Residue replacements in an antibody Fv directed at a Streptomyces flavin reductase family protein

Target, a Streptomyces flavin reductase family protein: MNTLISETVSTPAEVFAEAMSSLVSGVAAVTARTASGDPCGLLVSSICSYSAAPPSVLVAVDRSARSYDALLRAPEFGVHLLGADQQELARVFASRSDDKFGGRRWEWDGAVPRLAGSLVYLRCATSRIVEHGDHAVLIGEVASCGTAPGEPLVYFRRALDWRLDVG

Starting Fv, numbered sequentially along each chain: VH: QVQLKESGPGLVAPSQSLSITCTVSGFSLTDNDVHWVRQPPGKGLEWLGVIYSEGDKDYNSALMSRVSISKDNSKSQVFLKMKSLQTDDTAMYYCARGIYEFQYYIYGMDYWGQGTSVTVSS VL: QAVVTQESALTTSPGETVTLTCRSSTGADGGINTANWVQEKPDHLFTGLIGGTAFRIPGVPARFSGSLIGDKAALTITGAQTEDEAIYFCALLYDDQWVFGGGTKLTVL

Predicted complex (target, then binder):
């Protein structure tokens, strides 16, 4: 059988990214405790409800993110679905800033950093890690969740300033 | 239109300090990072550091004891300060806009200033 | 402590495809998925071409593309033009620092 396949042909990255910018999504701050005991985190749009039995979610994390090692090594992580009034928090968590927790309200929920004010907070225990290419997928079983009223922060066409029409 | 323009002293004596200002237009410092890079004569590029949109910084570890980056968001200015200059600090100094796409964690330097020449000589 | 290595010089002809490479002394873990490609033309004119190894910066001609080839980041110019004669630098992110390679002088004859 022929094991030699023609060269892989891929859509150019910028064409793919433009196409996927039309996939409307929420944004989440994902948090963890580092080996040194400090809080860390990053912003993702890759949050997905995975299963209800058991309650579980997944996120994808880029291997070049500062929080990558902490997220893969920590037994737990936090997921924060951001509200529409949290654009500044999103900007900070999307950055490569070393200190994302200064100047905002947060607390330790056990070993998980919990940010104040989010629409949804999930405390997750890591159940599976799948490393592939330049990302890892984390599957987390949701140990507890909290919700608050509000509108979601929406990512669409590379913008975070969308508002839902609540007629 | 995105523009960055460096302004510096030109000539600096050894052991003295350097201050260079990067004035930006066409984008906001609250939304973008700014990098500093230098190129010694006849040599390649050396990254000096970055100031992030929220004000945090990272530096080249070989130079971090001598380099400081700061900014004034309202004036659209980023400042590079470097102390204890020696003749091998002679270079073209550039600022560059940091680009970011969080969904795929893409960082880069898209627009560069024209550079300012700094000569360290007695 | 990463060292970023590029070819010192390459020669091509108009219309040909040429590939420049960029590797880290620490191999695949040395940030090759973060590669930034920057073009230097005469009078210190620097222009960003590629970020995140594969993402062409808006406004950059379509003949420029970035990819991974094995444990290296690569810049490919498909159908090189005489104005592509320049020095091309690669930068990789390692330990939260950008490390530039020595640059590749591309000659188009």
């Amino acid at each position: 059988m022929n094991t030699l396949i023609s060269e892989t042909v891929s859509t150019p990255a910028e064409v793919f990214a433009e196409a996927m910018s039309s996939l409307v999504s929420g944004v989440a701050a994902v948090t963890a405790r580092t080996a040194s005991g400090d809080p860390c985190g990053l912003l993702v749009s890759s949050i997905c409800s995975y299963s209800a039995a058991p309650p579980s979610v997944l996120v994808a994390v880029d291997r070049s993110a500062r929080s990558y090692d902490a997220l893969l090594r920590a037994p737990e992580f936090g997921v924060h679905l951001l509200g529409a009034d949290q654009q500044e928090l999103a900007r900070v968590f999307a950055s490569r800033s070393d200190d994302k927790f200064g100047g905002r309200r947060w607390e330790w929920d056990g070993a998980v950093p919990r940010l104040a004010g989010s629409l949804v907070y999930l405390r997750c225990a890591t159940s599976r890690i799948v490393e592939h290419g330049d990302h890892a997928v984390l599957i987390g079983e949701v140990a507890s969740c909290g919700t608050a009223p509000g509108e979601p922060l929406v990512y669409f066409r590379r913008a975070l300033d969308w508002r839902l029409d609540v007629g | 239109q995105v523009q960055l323009k460096e302004s510096g002293p030109g000539l600096v004596a050894p052991s003295q300090s350097l201050s260079i200002t990067c004035t930006v237009s066409g984008f906001s410092l609250t939304d973008n990072d700014v990098h500093w890079v230098r190129q010694p004569p006849g040599k390649g590029l050396e990254w000096l550091g970055v100031i992030y949109s929220e004000g945090d910084k990272d530096y080249n570890s070989a130079l971090m004891s001598r380099v400081s980056i700061s900014k004034d968001n309202s004036k659209s200015q980023v400042f590079l300060k470097m102390k204890s200059l020696q003749t091998d600090d002679t270079a073209m100094y550039y600022c560059a806009r940091g680009i970011y796409e969080f969904q795929y964690y893409i960082y880069g330097m898209d627009y560069w200033g024209q550079g300012t020449s700094v000569t360290v000589s007695s | 402590q990463a060292v970023v290595t590029q070819e010192s010089a390459l020669t091509t002809s108009p219309g040909e495809t040429v590939t420049l490479t960029c590797r880290s002394s620490t191999g695949a873990d040395g940030g090759i998925n973060t590669a930034n490609w920057v073009q230097e033309k005469p009078d210190h004119l620097f222009t960003g071409l590629i970020g995140g190894t594969a993402f062409r910066i808006p406004g950059v001609p379509a003949r420029f593309s970035g990819s991974l080839i094995g444990d290296k980041a690569a810049l490919t110019i498909t159908g090189a033009q005489t104005e592509d004669e320049a020095i091309y630098f690669c930068a990789l992110l390692y330990d939260d620092q950008w490390v530039f390679g020595g640059g590749t002088k591309l000659t188009v004859l």

All structures and binding effects described here are computed predictions, not measurements.

1. With L to Q at VL position 93, the complex is predicted to be more loosely bound than the starting design, which serves as the first template. L93, in CDR-L3, packs against target R96, whereas Q93 hardly reaches it. A polar amide probably suits the aliphatic stem of that arginine less well.

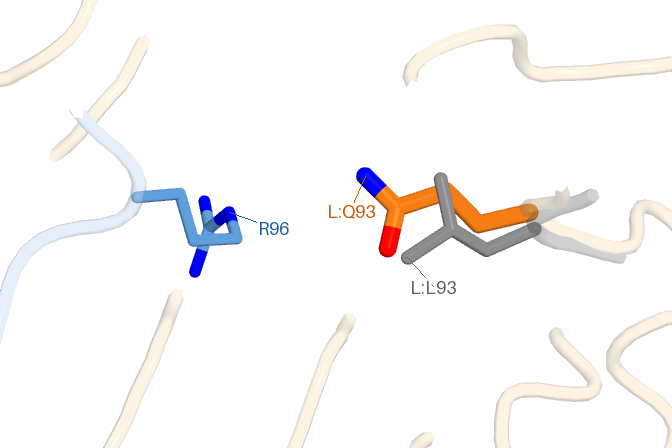
L to Q at VL position 93 beside target R96, with the old side chain gray, the new one orange and target residues blue. Throughout, dashed lines are the polar contacts of just the one model drawn; some don't hold up in repeat predictions, and the text doesn't count them.

2. For E to V at VH position 101, the predicted outcome is far worse. E101, in CDR-H3, hydrogen-bonds to target Y155, which a valine side chain cannot do. The mutant cannot be placed reliably, so that explanation remains tentative.

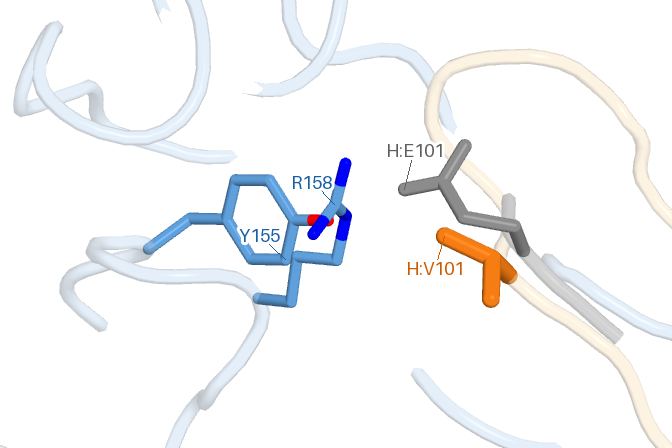
E to V at VH position 101, with target Y155 and R158.

3. The computed effect of D to R at VL position 96 is about neutral, and the template stays. VL D96 forms salt bridges with target R66 and R96. The arginine lies unfavorably close to target R66 but pairs with target D98, which may offset the loss.

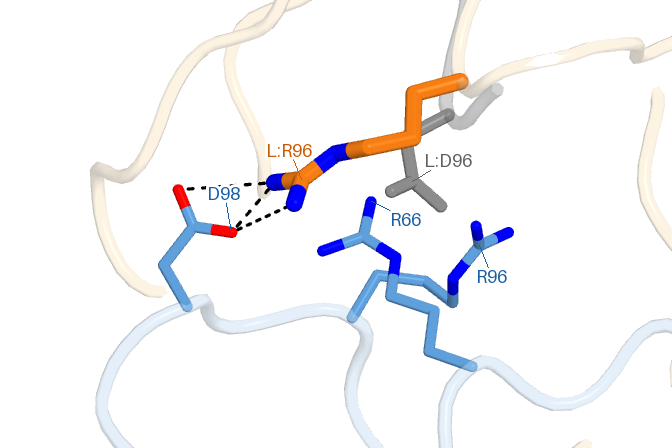
D to R at VL position 96, with target R66, R96 and D98.

4. The mutant with Y to F at VH position 52 is predicted to bind more strongly and becomes the template. This CDR-H2 ring gives up its hydrogen bond to target R66 but still packs on target R96 and S97. The hydroxyl appears dispensable, although the contacts do not explain the gain.

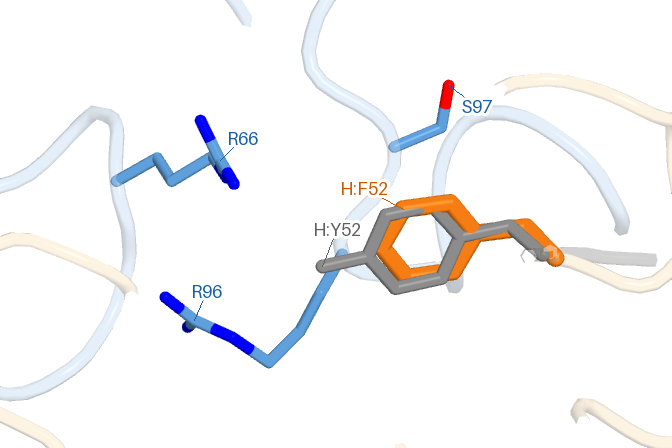
Y to F at VH position 52, with target R66, R96 and S97.

5. With F to N at VL position 55, the modelled complex is far more loosely bound. F55, in CDR-L2, covers target A13 and A17, while N55 only grazes target E14. These helical alanines offer a nonpolar surface that a small amide probably covers poorly.

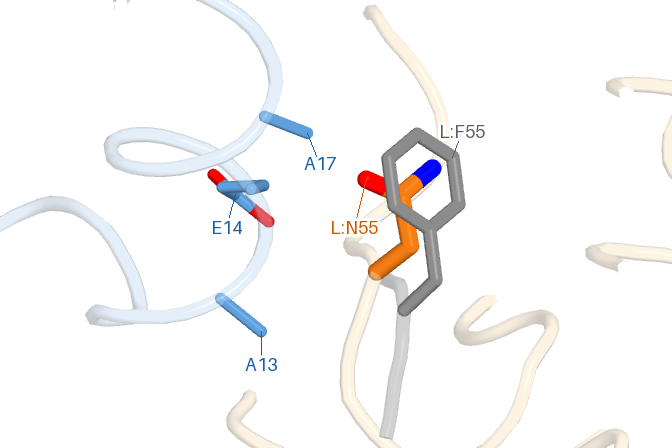
F to N at VL position 55, with target A13, E14 and A17.

6. For D to E at VH position 58, the prediction is worse. Both acids form a salt bridge with target R66, but the longer glutamate also approaches target D98, and VH D56 loses its hydrogen bond to that residue's backbone. Charge repulsion is a plausible cause.

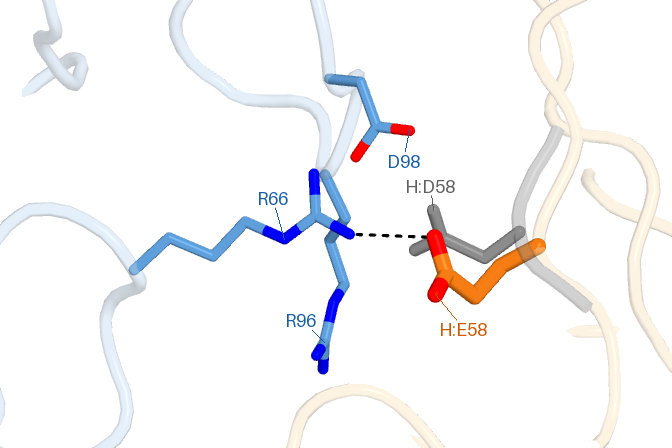
D to E at VH position 58, with target R66, R96 and D98.

7. The computed effect of L to P at VL position 93 is detrimental. Like glutamine, proline keeps little of the packing on target R96. VH D56 also loses its hydrogen bonds to the backbone of target D98 and D99, and VH D58 its salt bridge to target R66, suggesting a wider disturbance.

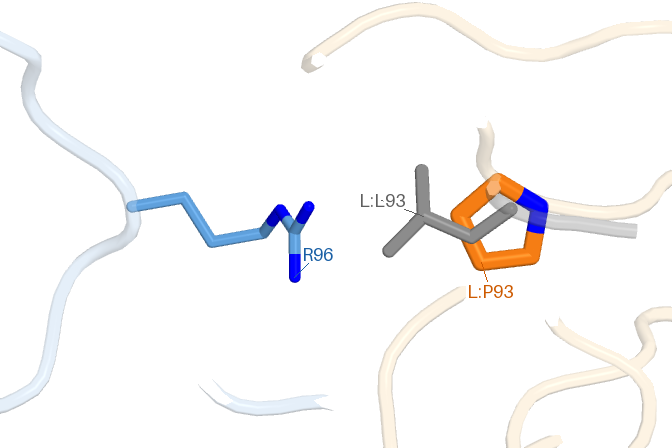
L to P at VL position 93, with target R96.

8. The mutant with F to T at VH position 52 has weaker predicted binding than the template. The ring's packing on target R96 and S97 disappears, and T52 makes no stable contact. Threonine is probably too short to reach this loop.

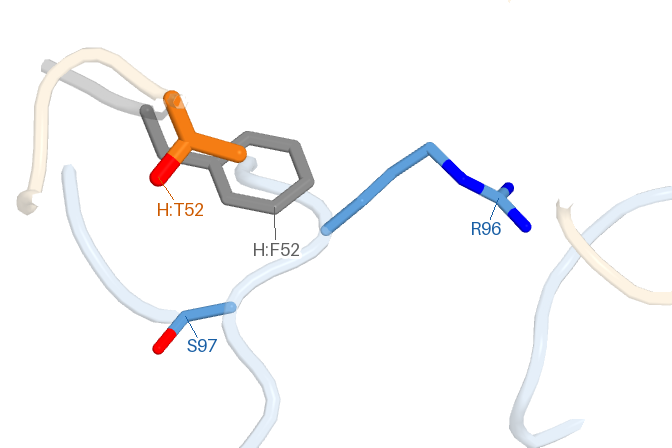
F to T at VH position 52, with target R96 and S97.

9. With S to L at VH position 53 and I to V at VL position 32, the complex is predicted to be more tightly bound, and both replacements enter the template. S53 has no persistent contact, whereas L53 packs on target R91, which also gains a salt bridge from VH D31. Neither residue at VL position 32 contacts the target steadily. The new packing may account for the gain, but neither replacement is tested alone.

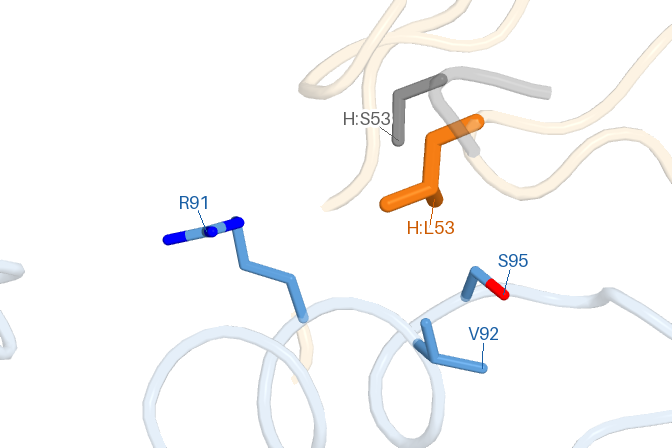
S to L at VH position 53, with target R91, V92 and S95.

10. For L to M at VH position 53 with F to Y at VH position 102, the predicted result is far worse. M53 retains the packing on target R91. F102 sits against target L43, V44, S45, A94 and Y155, while Y102 leaves V44 and S45 for R91 and L160. The added hydroxyl may fit this largely nonpolar pocket badly, though the methionine could also contribute.

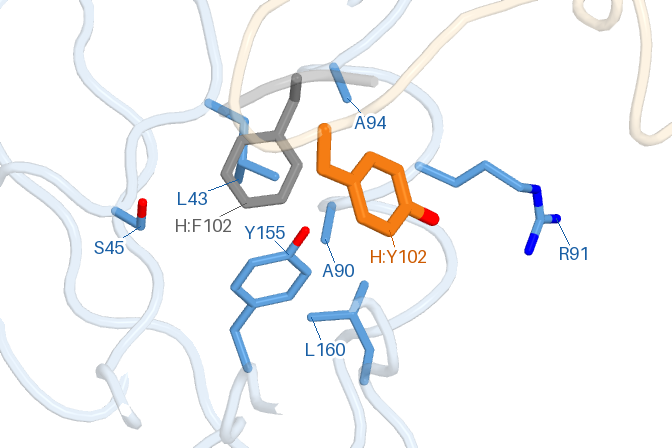
F to Y at VH position 102, with target residues including L43, S45, R91 and Y155.

11. The joint effect of Y to F at VH position 100 and F to V at VH position 102 is predicted to be detrimental. F100 keeps the packing on target A94 and adds R91 and L160. V102 retains only target L43 and Y155. An underfilled pocket may outweigh the added contacts, but the two effects cannot be separated.

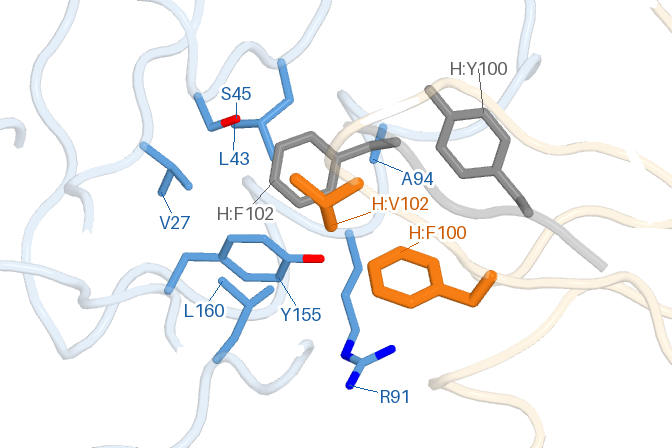
Y to F at VH position 100 and F to V at VH position 102, with target residues including L43, R91, A94 and Y155.

12. The mutant with Y to S at VH position 100 and Y to K at VH position 107 has far weaker predicted binding. In the template, these CDR-H3 rings pack on target A94 and R96, respectively. Serine offers little surface, and lysine could be repelled by target R96. No dependable binding pose emerges, so either replacement may be responsible.

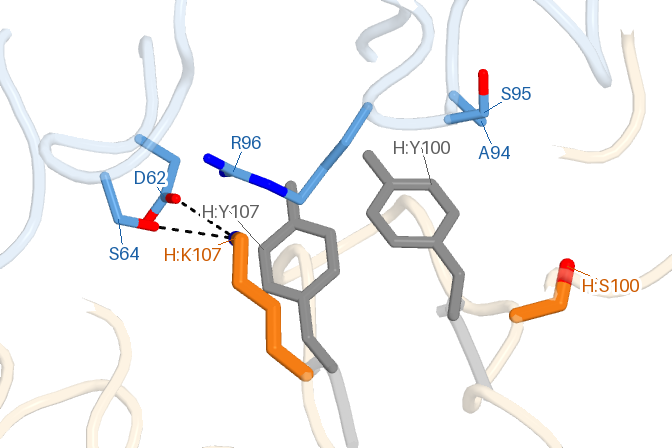
Y to S at VH position 100 and Y to K at VH position 107, with target residues including A94 and R96.

13. With F to Y at VH position 52, the modelled complex is about as tightly bound as the template, which retains F52. The restored tyrosine packs on target R96 and S97 without regaining its hydrogen bond to target R66. The ring seems to be what matters, and the earlier advantage of phenylalanine may depend on its surroundings.

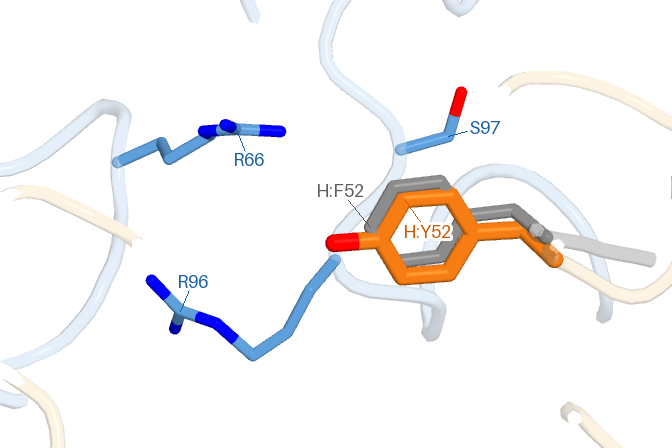
F to Y at VH position 52, with target R66, R96 and S97.

14. For Y to K at VH position 104, the prediction is far worse. Y104 packs on target F16 and A17, a nonpolar helix face that a flexible, charged side chain is likely to suit poorly. The mutant's position on the target is uncertain, leaving its contacts unknown.

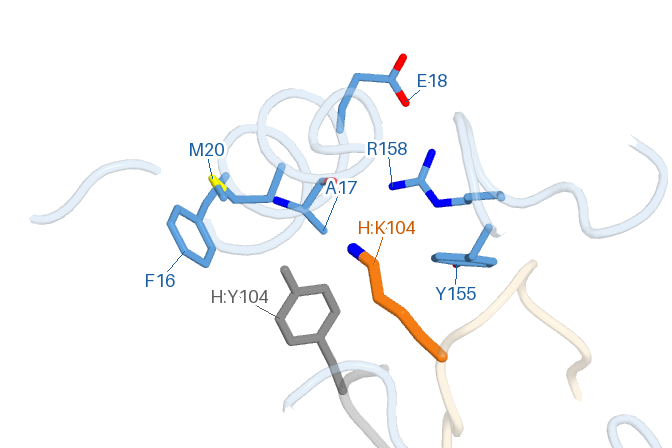
Y to K at VH position 104, overlaid on the template's pose, with target residues including F16, A17 and M20.

15. The computed effect of E to N at VH position 54 is favorable, and this mutant becomes the template. N54 keeps the packing on target V92 and the hydrogen bond to target S97, and adds a hydrogen bond to the backbone of target D99. VH L53 now reaches target V92 as well. A neutral amide, able to donate and accept hydrogen bonds, plausibly suits the loop containing target D98 and D99 better than glutamate does.

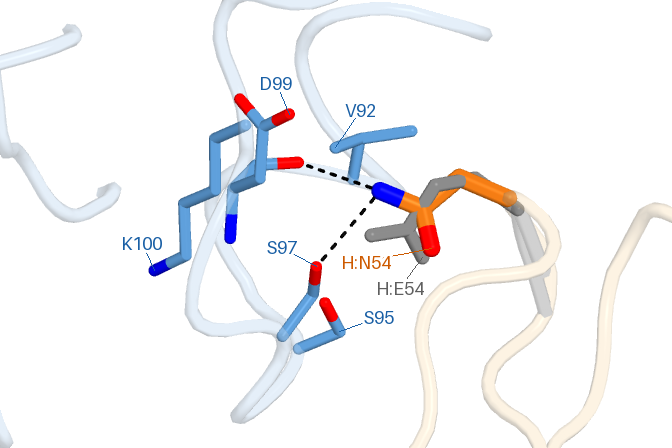
E to N at VH position 54, with target residues including V92, S97 and D99.

16. The mutant with L to I at VH position 53 and L to V at VL position 93 has weaker predicted binding than the template. I53 preserves the packing on target R91 and V92, but V93 loses contact with target R96, and VH Y107 loses a hydrogen bond to the backbone of target A94. The loss at VL position 93 echoes the glutamine and proline mutants, although isoleucine may share responsibility.

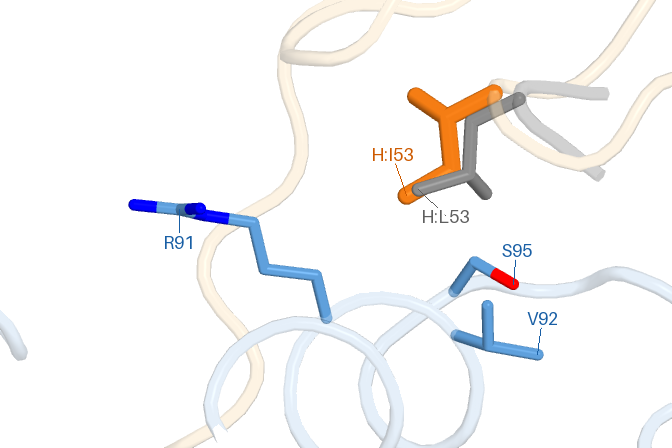
L to I at VH position 53, with target R91, V92 and S95.

The best design overall is mutant 15, which carries Y to F at VH position 52, S to L at VH position 53, E to N at VH position 54 and I to V at VL position 32. Its modelled interface is confident, and its predicted binding is far stronger than that of the starting design.

Final Fv: VH: QVQLKESGPGLVAPSQSLSITCTVSGFSLTDNDVHWVRQPPGKGLEWLGVIFLNGDKDYNSALMSRVSISKDNSKSQVFLKMKSLQTDDTAMYYCARGIYEFQYYIYGMDYWGQGTSVTVSS VL: QAVVTQESALTTSPGETVTLTCRSSTGADGGVNTANWVQEKPDHLFTGLIGGTAFRIPGVPARFSGSLIGDKAALTITGAQTEDEAIYFCALLYDDQWVFGGGTKLTVL

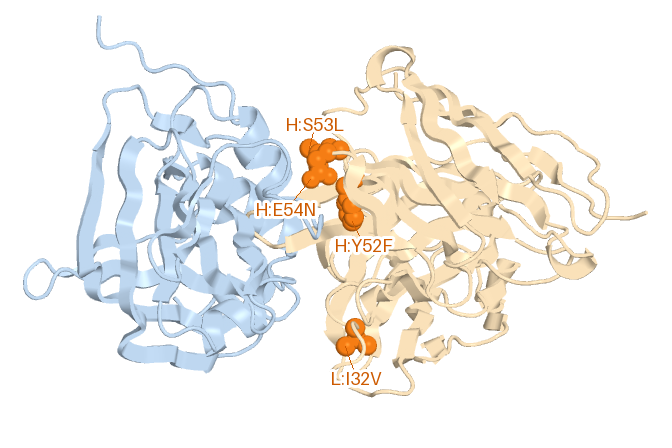
The final complex, with the target pale blue, the binder pale orange and side chains that differ from the start as orange spheres.

For this target, the predictions favor large side chains on its nonpolar surfaces: VH Y104 and VL F55 toward the helix bearing target A17, and an aromatic ring at VH position 52 with VL L93 against target R96. Paired replacements give less direct support for VH F102 in the pocket around target L43 and Y155, VH L53 on target R91 and V92, and rings at VH positions 100 and 107.

Among polar contacts, the predictions favor VH E101 toward target Y155, a neutral amide at VH position 54 beside target S97 and D99, and the shorter acid at VH position 58 against target R66. VL position 96 tolerates either aspartate or arginine. They disfavor exchanging the packing residues for small, polar or charged ones, removing the hydrogen-bonding group at VH position 101, and extending an acid toward target D98.